The target is the DUF6933 domain-containing protein, a bacterial protein, numbered here from the first residue shown: MQLIRCTKKLQKEIGLKNDALVQPDPTPSLLGSWHANLIIIGQSRCVLFVNDKTLFNFLIPDVPKEQFCQLDRLFRDFLQCILAEEGFDTTTTDKILQEYAEIGFANTNSKSVLGSMNDLAQHYKYHIEDAGGVHSYMIPQIVHDLNRMPMSAIAACYPIDALRELYKA
The binder is a nanobody, also numbered straight along its chain, and it started as: QVQLVESGGGLVQPGGSLRLSCVDSRSSRFVLSMNWYRQAPGKERELVAALAMDGRTDYADSVKGRFTISRDNAKNTVYLQMRDLKPEDTAVYYCNLEVSFRSEYNPWGQGTQVTVSS
Everything that follows, structures and outcomes alike, was computed by a structure prediction model, and none of it has been tested at the bench.

The first mutant carried one substitution in CDR3, F101N. The interface with the target after F101N was plausibly much less stable, so the starting design remained the template. In that template, the binder's F101 sat against V63, P64, Q67 and L74 of the target, a mostly greasy patch. With asparagine there, the model gave no pose firm enough to read contacts from. The likely reason is polarity: asparagine offers an amide where the target offers mainly hydrophobic surface.

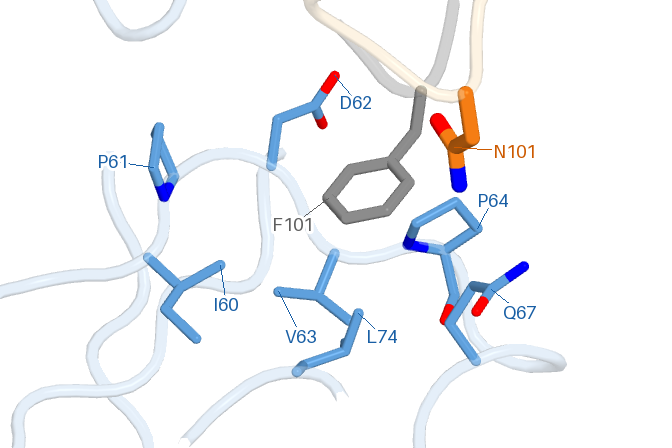
F101N on the binder, laid onto the earlier design's pose, with the old side chain in gray, the new one in orange and target residues including V63, P64, Q67 and L74 in blue. Each close-up shows one of several predicted models, with close polar atoms joined by dashes; the text counts only contacts that most of the models share.

Next came CDR1, with F30W. Carrying F30W, the binder was predicted to be improved in binding relative to the template, and it became the new template. The old phenylalanine had rested against F78, I82, P140 and V143 of the target. The tryptophan kept all four, added P61, C81 and I139, and formed a hydrogen bond to the target's E85. Elsewhere, the binder's R56 now lay against the target's R73. A larger aromatic side chain probably covered more of this hydrophobic surface.

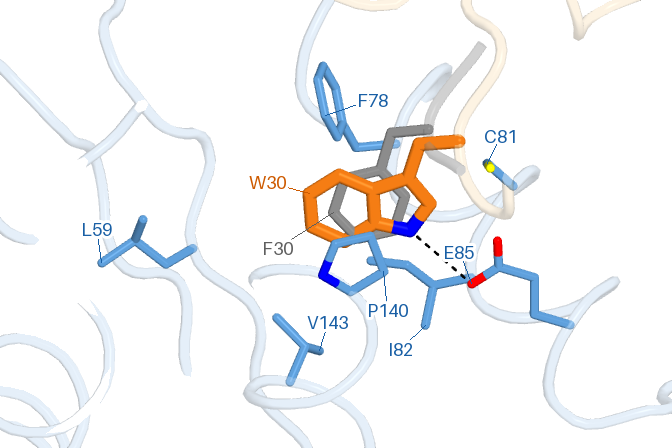
F30W on the binder, with target residues including F78, C81, I82, E85, P140 and V143.

We then went back to CDR3 with F101Y. For this variant, affinity was predicted to be strongly decreased relative to the template, which therefore stayed in place. The template's F101 was now touching I60, V63, P64, Q67, L74 and F78 of the target. Tyrosine keeps the aromatic ring, yet its placement could not be modelled with confidence. Perhaps the added hydroxyl, which is both extra bulk and extra polarity, was poorly suited to such greasy neighbors.

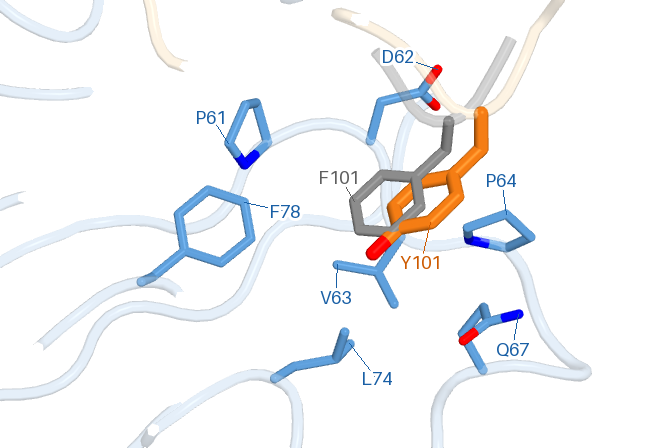
F101Y on the binder, with target residues including V63, P64, Q67, L74 and F78.

The fourth mutant took us to another CDR1 position, with R29N. Swapped into the template, the R29N change was predicted not to alter binding to the target appreciably, and it was not carried forward. The binder's R29 had only grazed C81 and E85 of the target, and N29 made no lasting contact at all. Around it, V2 of the binder picked up Y137, while M53 lost a backbone hydrogen bond to Q80 and R56 lost its contact with R73. Since the arginine had contributed little, removing it plausibly cost little.

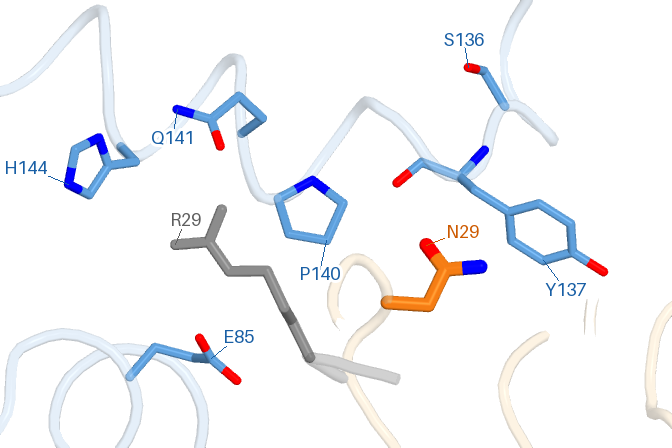
R29N on the binder, with target residues including E85, Y137 and P140.

The next mutant combined three substitutions, R26H/D54E/F101I. The interface with the target after this set was plausibly less stable, and the template was kept. Before the change, the binder's R26 lay against Y137, D54 sat near the like-charged D77, and F101 filled the patch from I60 to F78. None of the three new side chains had a trustworthy placement. D54E kept a negative charge near D77, so it probably relieved no repulsion there, but the loss cannot be divided among the three.

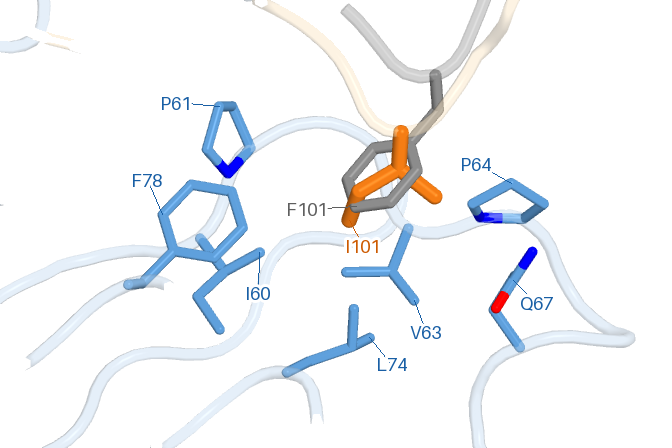
F101I, one of the three substitutions on the binder, with target residues including I60, V63, P64, L74 and F78.

Further along CDR3 was Y105D. Carrying Y105D, the binder was predicted to be badly impaired in binding relative to the template, which did not change. The binder's Y105 had rested on the target's H135, one ring beside another. Aspartate has no ring and is much smaller, and its contacts could not be resolved. Losing that aromatic surface is the probable cause.

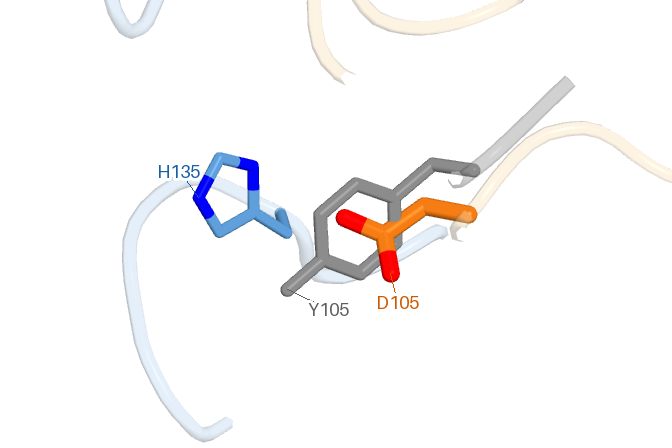
Y105D on the binder, with H135 of the target.

The same position was then tried as Y105L. Affinity was predicted to be decreased relative to the template, so Y105 stayed. Here the new side chain was resolved, and L105 still touched the target's H135. Two other contacts vanished, that of the binder's R56 with R73 and that of F101 with I60. Leucine is hydrophobic but not aromatic, which suggests that the ring itself mattered beside the histidine.

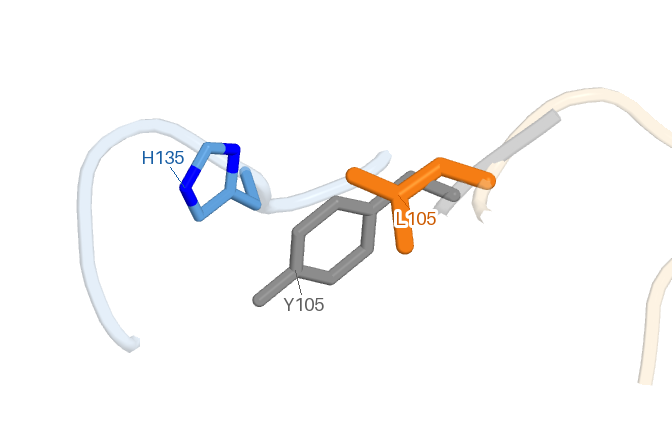
Y105L on the binder, with H135 of the target.

In CDR2, the substitution was M53I. Swapped into the template, the M53I change was predicted to boost binding to the target by a large margin, and it was carried forward. The methionine had touched C81 and made a backbone hydrogen bond to Q80. Isoleucine kept both and also reached D77 and the side of Q80. The binder's F101 gained D62, while R56 lost R73. A more compact hydrophobic side chain plausibly suited this spot better than the long methionine.

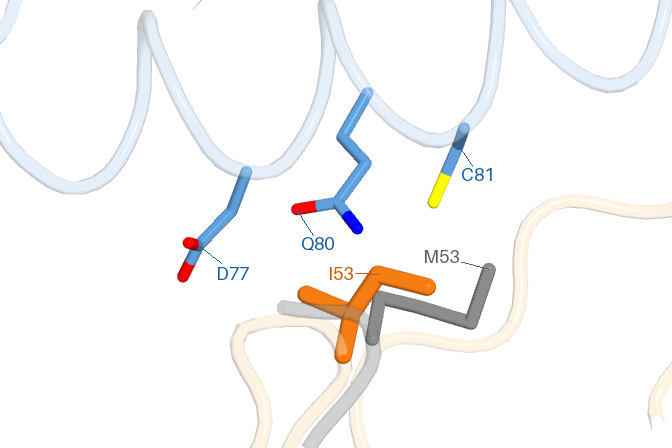
M53I on the binder, with D77, Q80 and C81 of the target.

Back in CDR1, we looked at R26K by itself. The interface with the target after R26K was plausibly about as stable as before, and the template was left alone. The binder's R26 had only just met the target's Y137, whereas K26 settled more fully against it. Both side chains are long and positively charged, which may be why the exchange made so little difference.

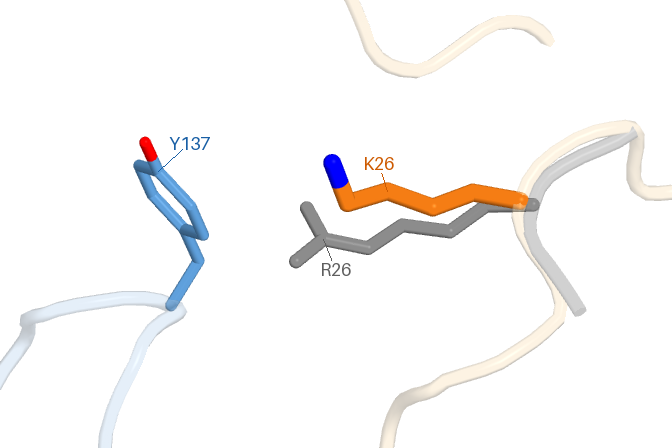
R26K on the binder, with Y137 of the target.

The tenth mutant carried D54Y, in CDR2. Carrying D54Y, the binder was predicted to be severely impaired in binding relative to the template, and D54 remained. The aspartate had sat close to the target's D77, two negative charges near each other. Tyrosine removes that clash of charge, but no dependable pose came out. Its much greater bulk may have been the problem.

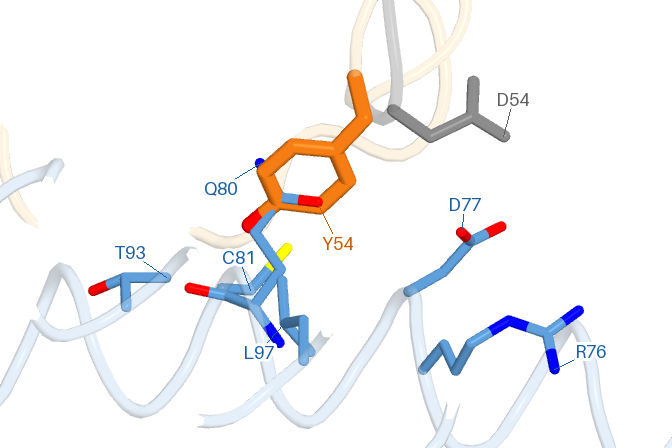
D54Y on the binder, laid onto the earlier design's pose, with target residues including R76, D77, Q80 and C81.

Position 101 came up again as F101A. Affinity was predicted to be strongly decreased relative to the template, so the phenylalanine stayed. By now F101 of the binder touched I60, D62, V63, P64, Q67, L74 and F78 of the target. Alanine is hydrophobic too, but its contacts could not be placed. The simplest inference is size: a single methyl group is too small to cover that patch.

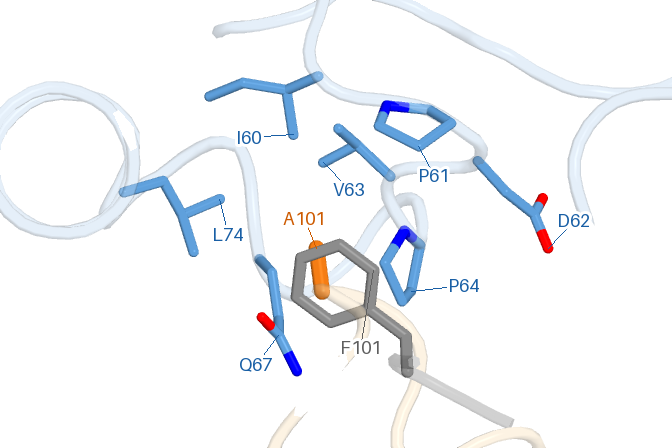
F101A on the binder, with target residues including I60, D62, V63, P64, Q67 and L74.

Then came another triple, S28R/F101S/R102N. Swapped into the template, this set was predicted to impair binding to the target severely, and none of it was kept. S28 had hardly met E85, F101 covered its hydrophobic patch, and R102 made a salt bridge with D62 while resting on H135. No replacement was confidently positioned. Asparagine is uncharged and cannot form that salt bridge, a plausible part of the loss, though the three effects cannot be separated.

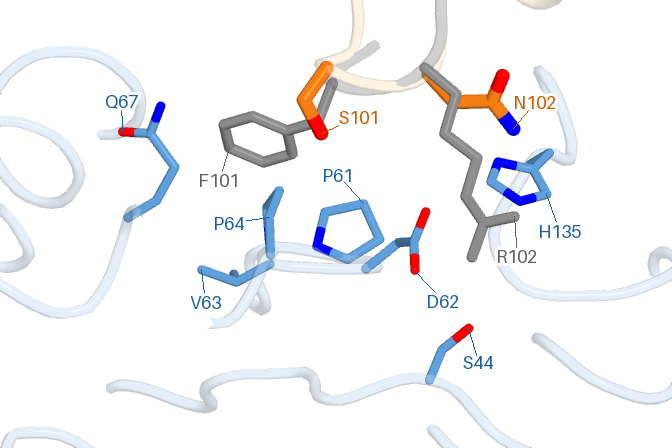
F101S and R102N on the binder, laid onto the earlier design's pose, with target residues including D62, V63, P64, Q67 and H135.

The following mutant was R29S/W30K/R56K. The interface with the target after these substitutions was plausibly far less stable, and the template stood. W30 of the binder had been lying across F78, C81, I82, I139, P140 and V143. R29 made only marginal contact with E85 and P140, and R56 sat near the like-charged R73. No new contacts could be read with confidence. A charged lysine among those hydrophobic residues is a likely contributor, but W30K was not tested alone.

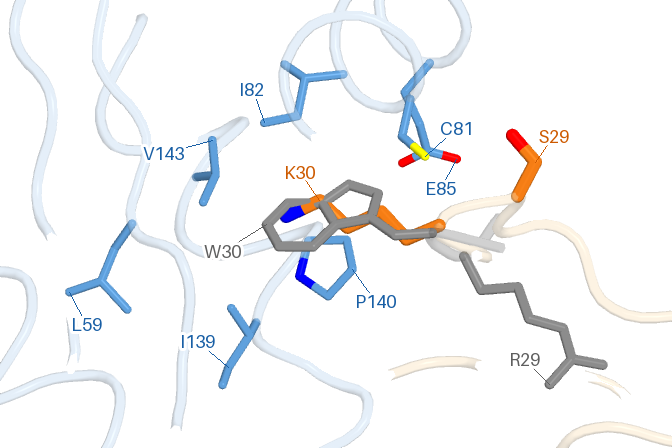
W30K and R29S on the binder, laid onto the earlier design's pose, with target residues including C81, I82, E85, I139, P140 and V143.

Next was the triple R26K/D54N/F101L. Carrying all three, the binder was predicted to be improved in binding relative to the template, and the whole set was carried forward. K26 lay against Y137, as it had on its own. N54 made only light contact with D77 and Q80, but no longer put a negative charge beside D77, which may have helped. L101 touched V63, P64, L74 and F78, fewer residues than phenylalanine had. Elsewhere, the binder's L32 gained D77 and R102 gained P64. The gain belongs to the set as a whole.

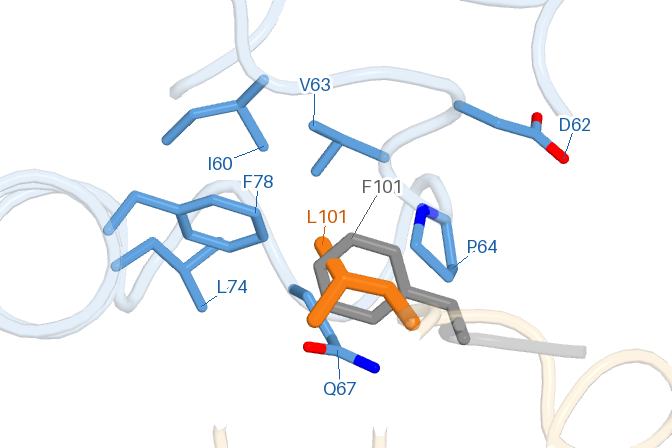
F101L, one of the three substitutions on the binder, with target residues including V63, P64, L74 and F78.

That leucine was then reversed on its own, as L101F. Affinity was predicted to be decreased relative to the template, so L101 stayed. Phenylalanine regained I60, D62 and Q67, yet the binder's R102 lost its packing against D62 and P64. More contacts at position 101 therefore did not mean a better result. The smaller leucine may simply leave its neighbor better placed.

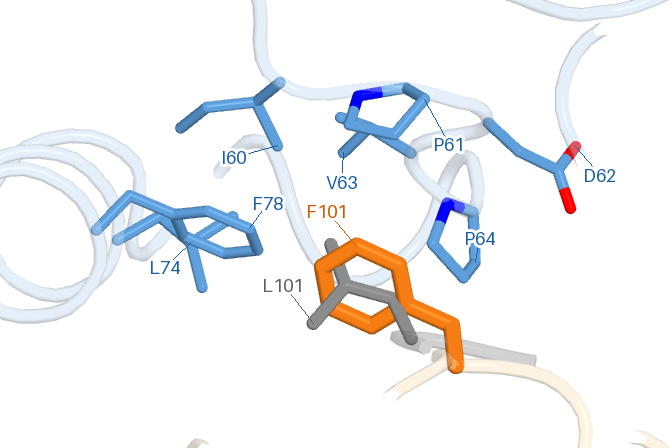
L101F on the binder, with target residues including I60, D62, V63, P64, L74 and F78.

The last mutant was S28R/N54R/R102N. Swapped into the template, this set was predicted to impair binding to the target severely, and it was dropped. There were new contacts: R28 formed a hydrogen bond to Q141, and R54 reached R76, D77, Q80 and L97. But R54 also brought its positive charge close to that of R76, N102 kept only H135 and lost the salt bridge with D62, and I53 lost its backbone hydrogen bond to Q80. Those charge changes plausibly outweighed the gains, though their shares are unknown.

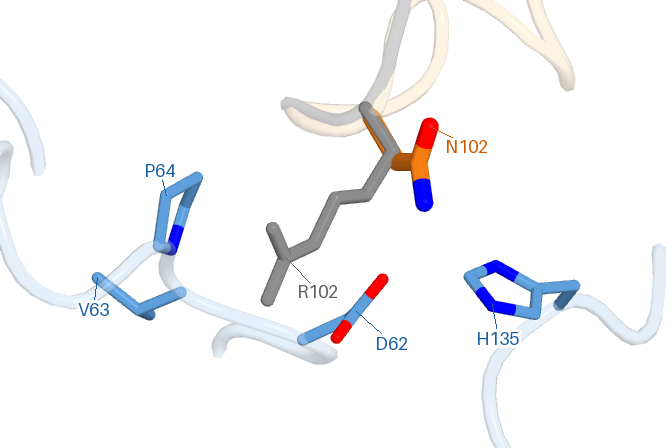
R102N, one of the three substitutions on the binder, with D62, V63, P64 and H135 of the target.

So the best design overall was the one carrying F30W, M53I, R26K, D54N and F101L, predicted to bind far better than the starting nanobody: QVQLVESGGGLVQPGGSLRLSCVDSKSSRWVLSMNWYRQAPGKERELVAALAINGRTDYADSVKGRFTISRDNAKNTVYLQMRDLKPEDTAVYYCNLEVSLRSEYNPWGQGTQVTVSS

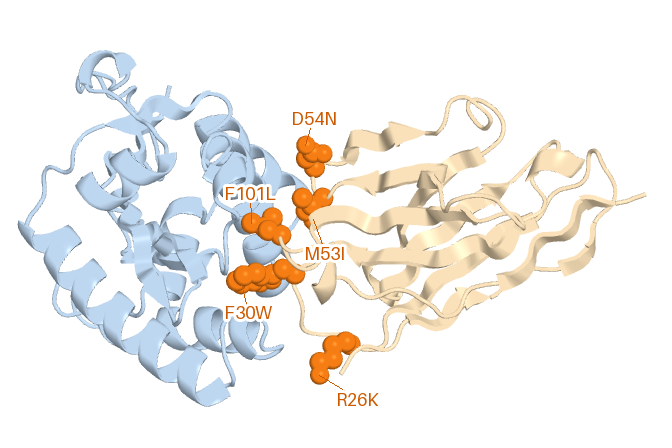
The whole final complex, with the target in pale blue, the binder in pale orange and the side chains that differ from the start as orange spheres.

What, then, does this target seem to want from a binder? The predictions favor a broad aromatic at position 30, where tryptophan outdid phenylalanine against F78, C81, I82, I139, P140 and V143. The hydrogen bond to E85 seen when it first appeared was absent from the final model, so the hydrophobic cover looks like the steadier feature. At 53 they favor isoleucine over methionine, beside D77, Q80 and C81.

Position 101 needs a hydrophobic side chain of middling size for V63, P64, L74 and F78. Leucine did better than phenylalanine, while asparagine, tyrosine and alanine each failed badly in the predictions. Position 105 favors tyrosine against H135. R102 is worth keeping for its salt bridge with D62, although its loss was only ever modelled alongside other changes.

Around D77, bulk at position 54 is best avoided, and so, more tentatively, is charge of either sign; asparagine appeared there only as part of a favorable set. Position 26 accepts arginine or lysine near Y137, and position 29 appears to matter little. Above all, the predictions favor matching the character and size of each patch over collecting the most contacts.